# A nanobody against a Bacillaceae cupin

The target was a cupin from Bacillaceae, possibly a single domain of the protein: MKTESPTNIDFITIEQEGIVGYHKAPVPQLFLVVEGKGWVEGENKQRVTIKSGQGVFWNKGEGHLSGSEMGLTALILQSEELVSPLG

The starting nanobody, numbered sequentially along its chain: QVQLQESGGGLVQAGGSLRLSCAASGSISSIYYMGWYRQAPGKEREFVAGIRSSGRTNYADSVKGRFTISRDNAKNTVYLQMNSLKPEDTAVYYCAVLPIVVFDVDTGDPTSPQYWGQGTQVTVSS

Modelled complex:
């Protein structure tokens, strides 16, 4: 992956029973689980399981939330140039 | 919260046709992928056909040219038209959906569907 636009990279922890509350992605976002497992939920309000080695892509403006019953750590990439790894 | 209801299975003679339906209840706008899988006695569940929200389709080689998958976004329903049926097509057919794209980081490929129907039996007699 290459970028020529500003790119934010964050490493976060979602604590046990933690929730990152609903918000809209200000730019395209990749949420990549490094350790642990949890769930993600988009605008359809259907919760999908996600675990270590998996990721989700959020389009610019797409509402989402995430959480974990037992905790997880994740890498978040945000850049206008990000595209879904799925065509 | 996604509920899947399959219908249209049954008994048919070889060379015949069946049309399977699967209605998904829940949010319509965010179901990325809908597909059909099947499991014959003594075998593992295998992919049959899939359709993305864009309308793009893919098929297992064993059914290509005989089966057609389609999607009615207004009804949130996927169909499988099965023509020129063979005894080898006998199986329980399952509808499955992937409402949010979760992918494996190493490959970039989508993960297996996490929501499955109860299945509908298709039996093709010779």
């Amino acid at each position: 992956m290459k970028t020529e636009s500003p790119t934010n990279i964050d490493f976060i922890t979602i604590e046990q029973e933690g929730i990152v509350g609903y918000h809209k992605a200000p730019v395209p976002q990749l949420f990549l689980v490094v350790e642990g497992k949890g769930w993600v939920e988009g605008e359809n309000k259907q919760r999908v399981t996600i675990k270590s080695g998996q990721g989700v892509f959020w389009n610019k403006g797409e509402g989402h939330l995430s959480g974990s019953e037992m905790g997880l750590t994740a890498l978040i990439l945000q850049s206008e140039e990000l595209v879904s790894p799925l065509g | 919260q996604v509920q899947l209801q399959e219908s249209g299975g049954g008994l048919v003679q070889a060379g015949g046709s069946l049309r399977l339906s699967c209605a998904a209840s829940g949010s319509i706008s965010s179901i990325y992928y809908m597909g059909w899988y099947r499991q014959a006695p003594g075998k593992e569940r295998e992919f049959v056909a899939g359709i993305r929200s864009s309308g793009r389709t893919n098929y297992a080689d064993s059914v290509k040219g005989r089966f057609t998958i389609s999607r009615d976004n207004a009804k949130n329903t996927v169909y499988l038209q099965m023509n020129s049926l063979k005894p080898e097509d006998t199986a329980v057919y399952y509808c499955a959906v992937l409402p949010i794209v979760v992918f494996d980081v190493d490959t970039g490929d989508p993960t297996s569907p996490q929501y499955w129907g109860q299945g509908t039996q298709v039996t093709v007699s010779s």

Nothing here was measured: the structures are predictions, and each effect on binding reflects how a model judged the interface.

## The strand at target Gly53–Gly55 and the loop at Asn44

The first mutant, V105D, came out far behind the starting design in the prediction. In CDR3, Val105 had made a backbone hydrogen bond with target Gly53 and packed against Gly53 and Gln54. With aspartate, the model could not place the binder reliably. A carboxylate is costly to shield from water, so it was probably a poor substitute for a small nonpolar group lying against a strand.

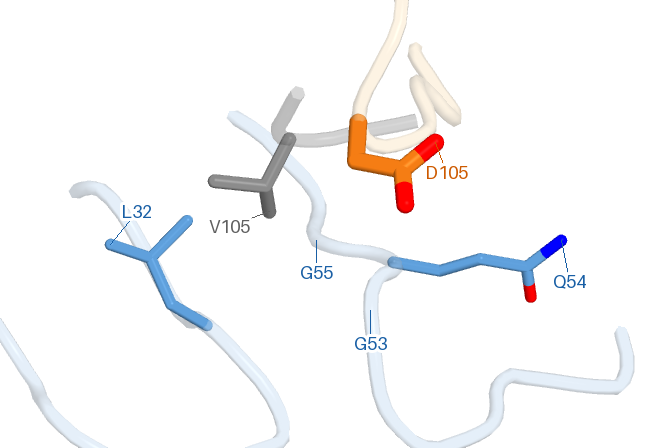
V105D beside target Leu32, Gly53, Gln54 and Gly55, with the old side chain in gray, the new one in orange and target residues in blue. Throughout, dashed lines are the polar contacts of just the one model drawn; the text counts only contacts that most of the models share.

With S30A in CDR1, the modelled interaction got weaker. Ser30 had rested against target Asn44 and hydrogen-bonded to it. Alanine lacks the hydroxyl, which may explain the loss, although the mutant gave no dependable pose to check this against.

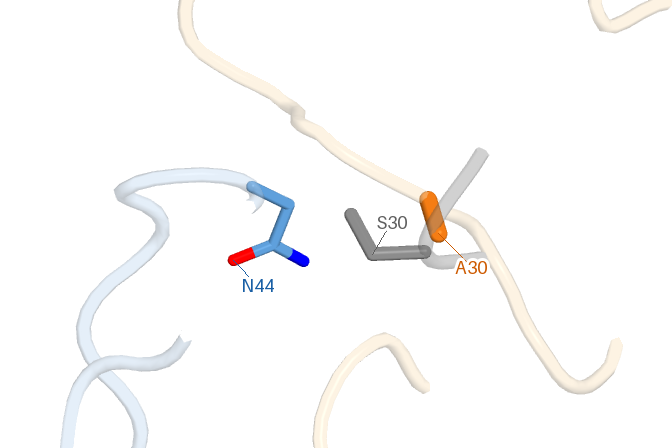
S30A near target Asn44, with the mutant laid onto the earlier design's pose.

F103K weakened the predicted interaction sharply. Phe103 of CDR3 had packed among target Leu30, Leu32, Gly55, Val56 and Pro85, with its backbone hydrogen-bonded to Gly55. The lysine mutant had no convincing pose. I would infer that this greasy pocket suited a broad ring much better than a flexible, charged chain. The starting design remained the running best.

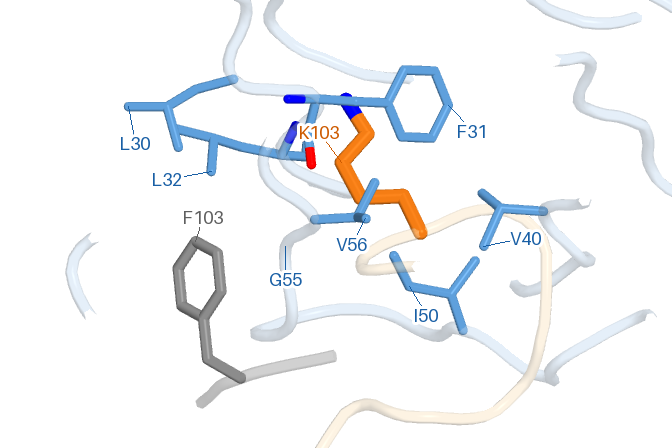
F103K laid onto the earlier design's pose, among target Leu30, Phe31, Leu32, Val40, Ile50, Gly55 and Val56.

## CDR3 at target Gln54, Phe57 and Leu86

T111V came out ahead in the prediction and became the running best. Threonine and valine at this CDR3 position both packed on target Gln54, and the exchange of a hydroxyl for a methyl preserved the branched shape while making it nonpolar. Elsewhere, binder Val101 gained packing and a backbone hydrogen bond with target Phe57, and binder Tyr32 bonded to the backbone of target Leu86. Binder Val102 lost touch with target Val48 and Gln54. The benefit may have come partly from this reseating of the loop.

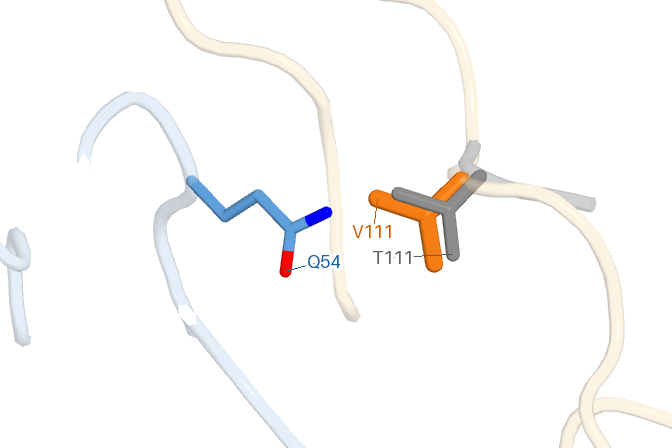
T111V beside target Gln54.

Adding V101E and Q114D together, both in CDR3, made the modelled interaction weaker. Glu101 still packed on target Leu86 and found a hydrogen bond to Ser84, but gave up valine's backbone bond and packing with Phe57. Binder Gln114 had packed on target Val48 and Thr49 and hydrogen-bonded to Thr49, whereas the shorter aspartate only grazed them. The bond from binder Tyr32 to target Leu86 also went. Either mutation could have been responsible, and neither was kept.

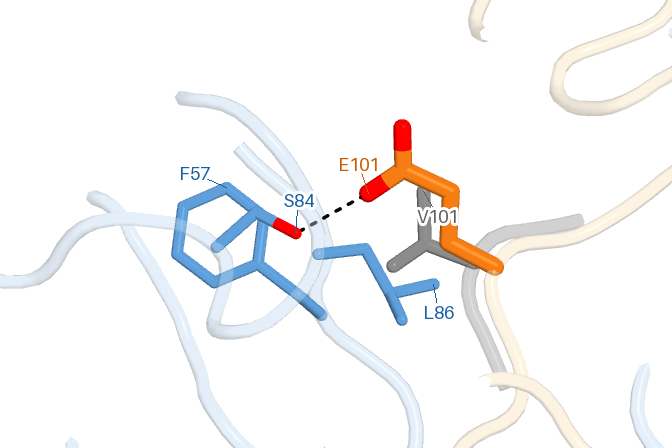
V101E with target Phe57, Ser84 and Leu86.

The pair Y32L and P99L left the prediction about level with the running best. In CDR1, the new leucine lost tyrosine's hydrogen bond and packing with target Leu86. In CDR3, Pro99 had packed on target Gln46 and Val48, while Leu99 merely brushed Asn44 and Gln46. Binder Val101 also came away from target Phe57. New packing, including binder Tyr33 on target Leu86 and binder Arg52 on target Gly87, may have offset these losses. The pair was not carried forward.

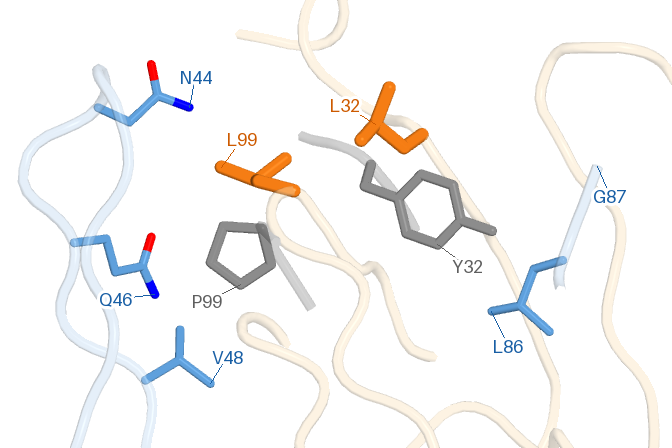
P99L and Y32L with target Asn44, Gln46, Val48, Leu86 and Gly87.

## The base of CDR3 and target Asn44–Thr49

Y115Q fell behind the running best in the prediction. Like the tyrosine, glutamine packed on target Gln46 and hydrogen-bonded to it, but it missed the bond to the backbone of target Arg47. Binder Pro99 also slipped off target Val48. A polar group alone seemed insufficient here, perhaps because the ring supplied reach and rigidity.

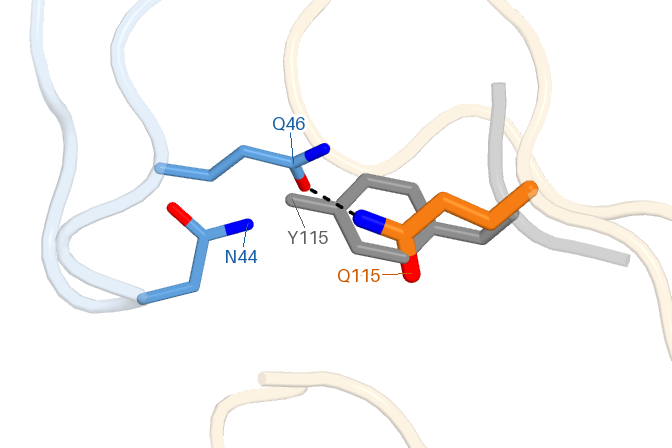
Y115Q near target Asn44 and Gln46, with the old binder laid onto the new pose.

When V111L was combined with Q114P, the modelled interaction got much weaker. Leu111 packed on target Gln54 as valine had, but Pro114 kept none of glutamine's contacts with target Val48 and Thr49. Binder Tyr32 also left target Leu86, and binder Pro99 left Gln46. Proline restricts the backbone and has no amide hydrogen to donate, making it the likelier culprit, though the leucine could have contributed.

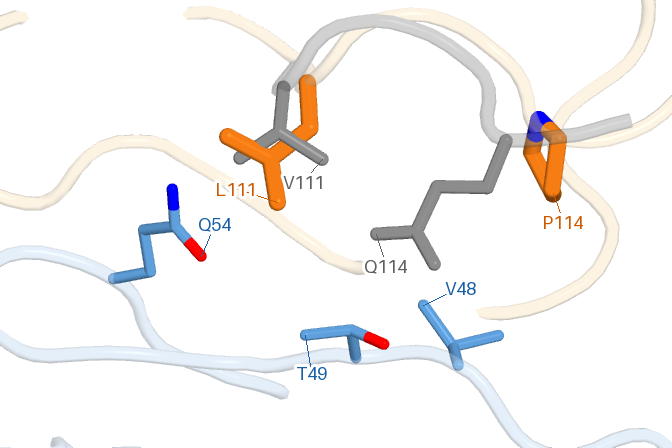
Q114P and V111L with target Val48, Thr49 and Gln54.

Q114L on its own also lost a great deal of ground in the prediction, and no trustworthy pose emerged. Leucine offered bulk for packing on target Val48, but its side chain could not hydrogen-bond to Thr49. Together with the aspartate and proline mutants, this suggested that the position favored glutamine's combination of length and a neutral polar tip.

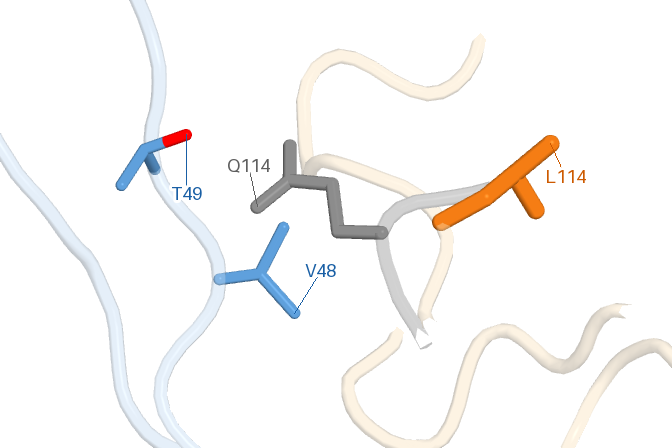
Q114L beside target Val48 and Thr49, with the mutant laid onto the earlier design's pose.

With P99S the modelled interaction got stronger, and this mutation joined T111V in the running best. Serine gave up proline's packing on target Gln46 and Val48 and only skimmed Asn44 and Glu62, so its own contacts did not explain the gain. Around it, binder Tyr32 moved from target Leu86 to a hydrogen bond with Asn59, binder Val101 picked up target Pro85, and the backbone of binder Gln114 bonded to target Gln46. Binder Arg52 lost a bond to the target's Leu86 backbone. A small, less constrained residue may have let CDR3 settle differently. Leucine had also removed the proline without a net gain, but it was bulkier and had come with Y32L.

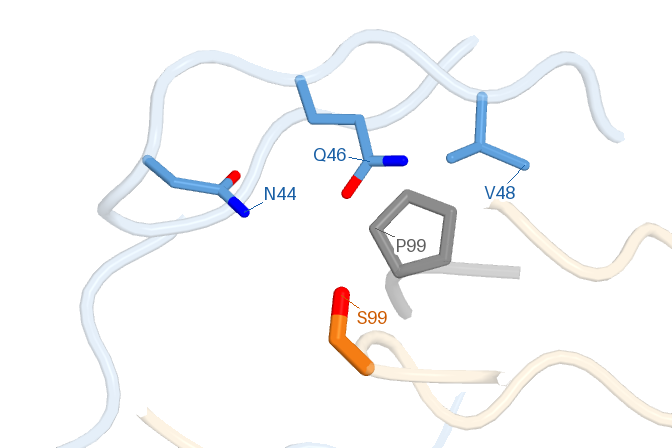
P99S near target Asn44, Gln46 and Val48.

## The middle of CDR3 and its flanking contacts

D104P put the design far behind in the prediction, with no reliable pose. Asp104 had hardly touched target Gly53, so there was little direct contact to lose. It did, however, sit between binder Phe103 and Val105, whose backbones bonded to target Gly55 and Gly53. Proline probably distorted the stretch that presented those bonds.

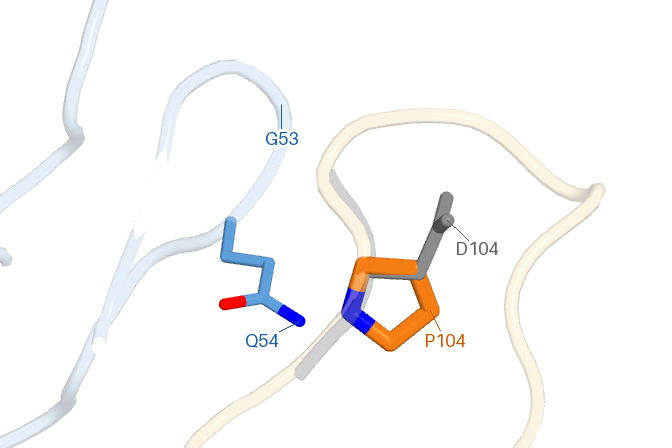
D104P beside target Gly53 and Gln54.

Y32F together with V105K gave a much weaker modelled interaction. Without the hydroxyl, Phe32 lost the bond to target Asn59 and made no lasting contact. Lys105 retained the backbone bond and packing with target Gly53 but no longer packed on Gln54, and binder Val101 detached from target Phe57 and Pro85. The two mutations could not be separated, although the result fitted the earlier suggestion that position 105 disliked charge.

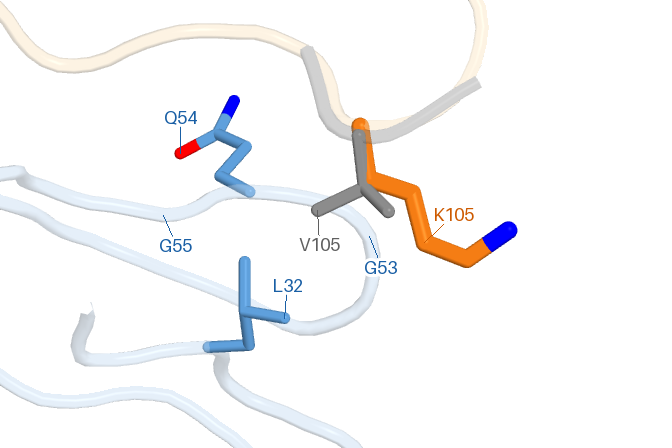
V105K with target Leu32, Gly53, Gln54 and Gly55.

F103L, too, came out well behind in the prediction. Leucine preserved the backbone bond to target Gly55, but packed only on Pro85 and Leu86, abandoning the ring's packing on target Leu30, Leu32, Gly55 and Val56. Being hydrophobic was apparently not enough, and the side chain seemed to need the size and shape to fill the pocket.

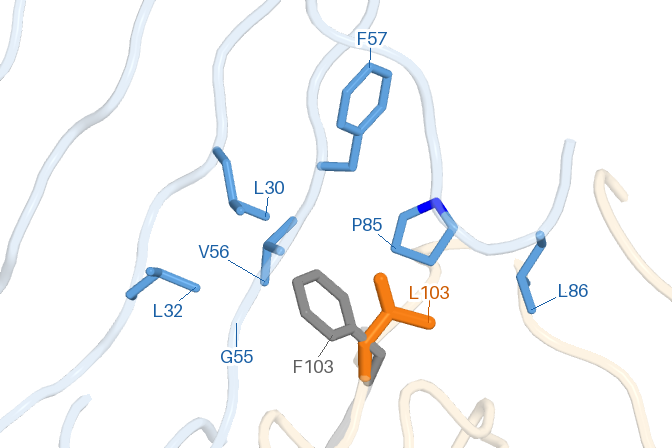
F103L among target Leu30, Leu32, Gly55, Val56, Phe57, Pro85 and Leu86.

The predicted interaction dropped steeply with Y115L, for which the model found no settled pose. In the running best, Tyr115 had hydrogen-bonded to target Asn44 and packed on Gln46. Leucine had neither ring nor hydroxyl, and since glutamine had also fallen short, both features probably mattered. The running best still carried just P99S and T111V.

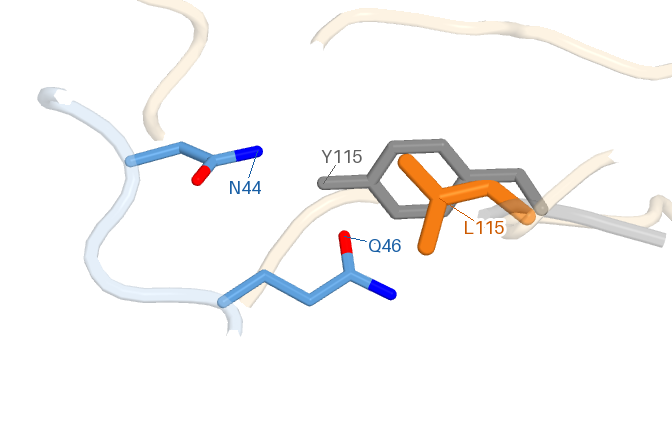
Y115L near target Asn44 and Gln46.

## CDR1 at target Glu62, and CDR3 along the strand

Y32K made the modelled interaction weaker. Lysine traded tyrosine's hydrogen bond to target Asn59 for a salt bridge with Glu62, and binder Tyr33, Arg52 and Arg56 gained contacts around the target's C-terminal loop. However, binder Val101 left target Pro85, and binder Gln114 and Tyr115 lost hydrogen bonds to target Gln46 and Asn44, respectively. The new salt bridge apparently did not compensate for these losses.

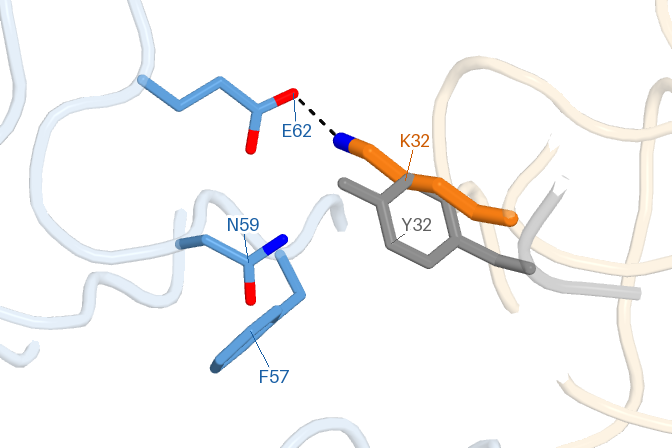
Y32K with target Phe57, Asn59 and Glu62.

Y32R paired with V101A came out ahead in the prediction, and both entered the running best. Arginine likewise exchanged the bond to target Asn59 for a salt bridge with Glu62. Ala101 shed valine's packing on target Phe57, Pro85 and Leu86 but held the backbone bond to Phe57. Binder Tyr33, Arg52 and Val102 gained packing on target Leu86, Gly87 and Ile50, respectively. Since lysine had formed the same bridge and fallen behind, charge alone could not explain the gain. Arginine's broader head, the room freed by alanine, or both may have helped.

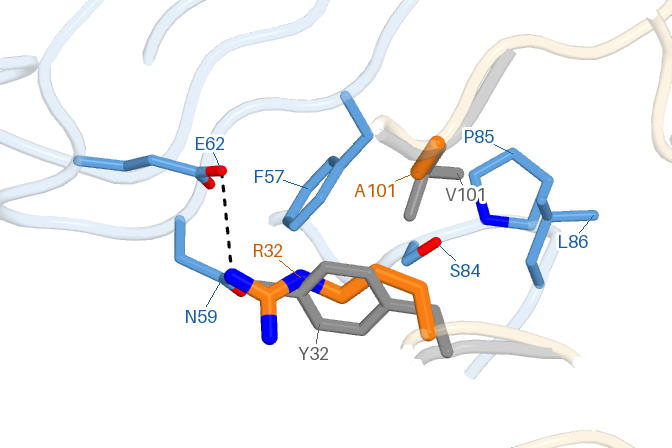
V101A and Y32R with target Phe57, Asn59, Glu62, Ser84, Pro85 and Leu86.

F103L, made again in this new background, weakened the modelled interaction, though less severely than before. Leucine once more kept the backbone bond to target Gly55 and packed on Pro85 and Leu86, out of reach of target Leu30, Leu32 and Val56. Binder Val102 also lost target Ile50, and the CDR2 contacts with target Gly87 were rearranged. The repeat supported a need for the ring, and Phe103 stayed.

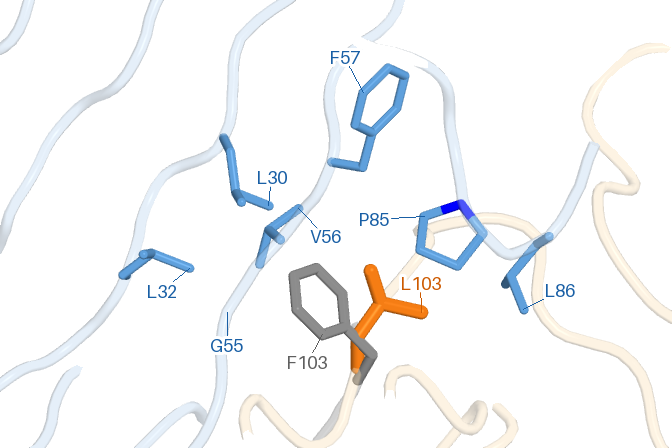
F103L with target Leu30, Leu32, Gly55, Val56, Phe57, Pro85 and Leu86.

V111N finished behind the running best in the prediction. Asparagine replaced valine's packing on target Gln54 with a hydrogen bond, while binder Ile100 lost target Glu41 and binder Val102 lost Ile50. A hydrogen bond that merely replaces one to water often earns little. As with threonine, a polar residue seemed to seat the loop less well than valine did.

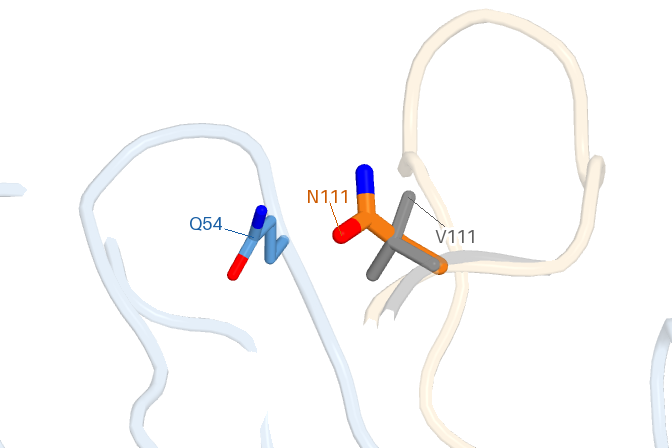
V111N beside target Gln54.

## What this target wants from a binder

The best design overall carried Y32R, P99S, V101A and T111V. It came out far ahead of the start in the prediction, with a confidently modelled interface.

Its sequence was: QVQLQESGGGLVQAGGSLRLSCAASGSISSIRYMGWYRQAPGKEREFVAGIRSSGRTNYADSVKGRFTISRDNAKNTVYLQMNSLKPEDTAVYYCAVLSIAVFDVDTGDPVSPQYWGQGTQVTVSS

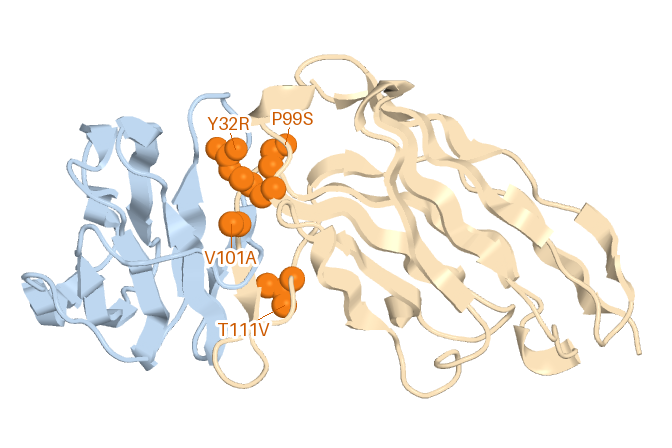
The whole final complex, with the target in pale blue, the binder in pale orange and the side chains that differ from the start as orange spheres.

The predictions favored a CDR3 laid along the target's strand, with backbone bonds from binder positions 101, 103 and 105 to target Phe57, Gly55 and Gly53. At its center they favored phenylalanine at 103, filling the pocket formed by target Leu30, Leu32, Val56 and Pro85. Small nonpolar valines suited 105 and 111, beside target Gln54. Binder Ile100 and Val102 added packing, but were never varied.

At the base of CDR3, the predictions preferred Gln114 and Tyr115, which offered both packing and hydrogen bonds around target Asn44–Val48, along with a small serine at 99. In CDR1, serine was preferred to alanine at 30, and Arg32 facing target Glu62 was favored in combination with Ala101. Binder Tyr33, Arg52, Ser54 and Pro110, also unvaried, met the target's C-terminal loop.

The predictions argued against charge at 103 or 105, leucine in place of the ring at 103, proline at 104, polar residues at 111, and leucine at 114 or 115. They also cautioned against valuing a new salt bridge or hydrogen bond without checking what the rest of the interface gave up for it.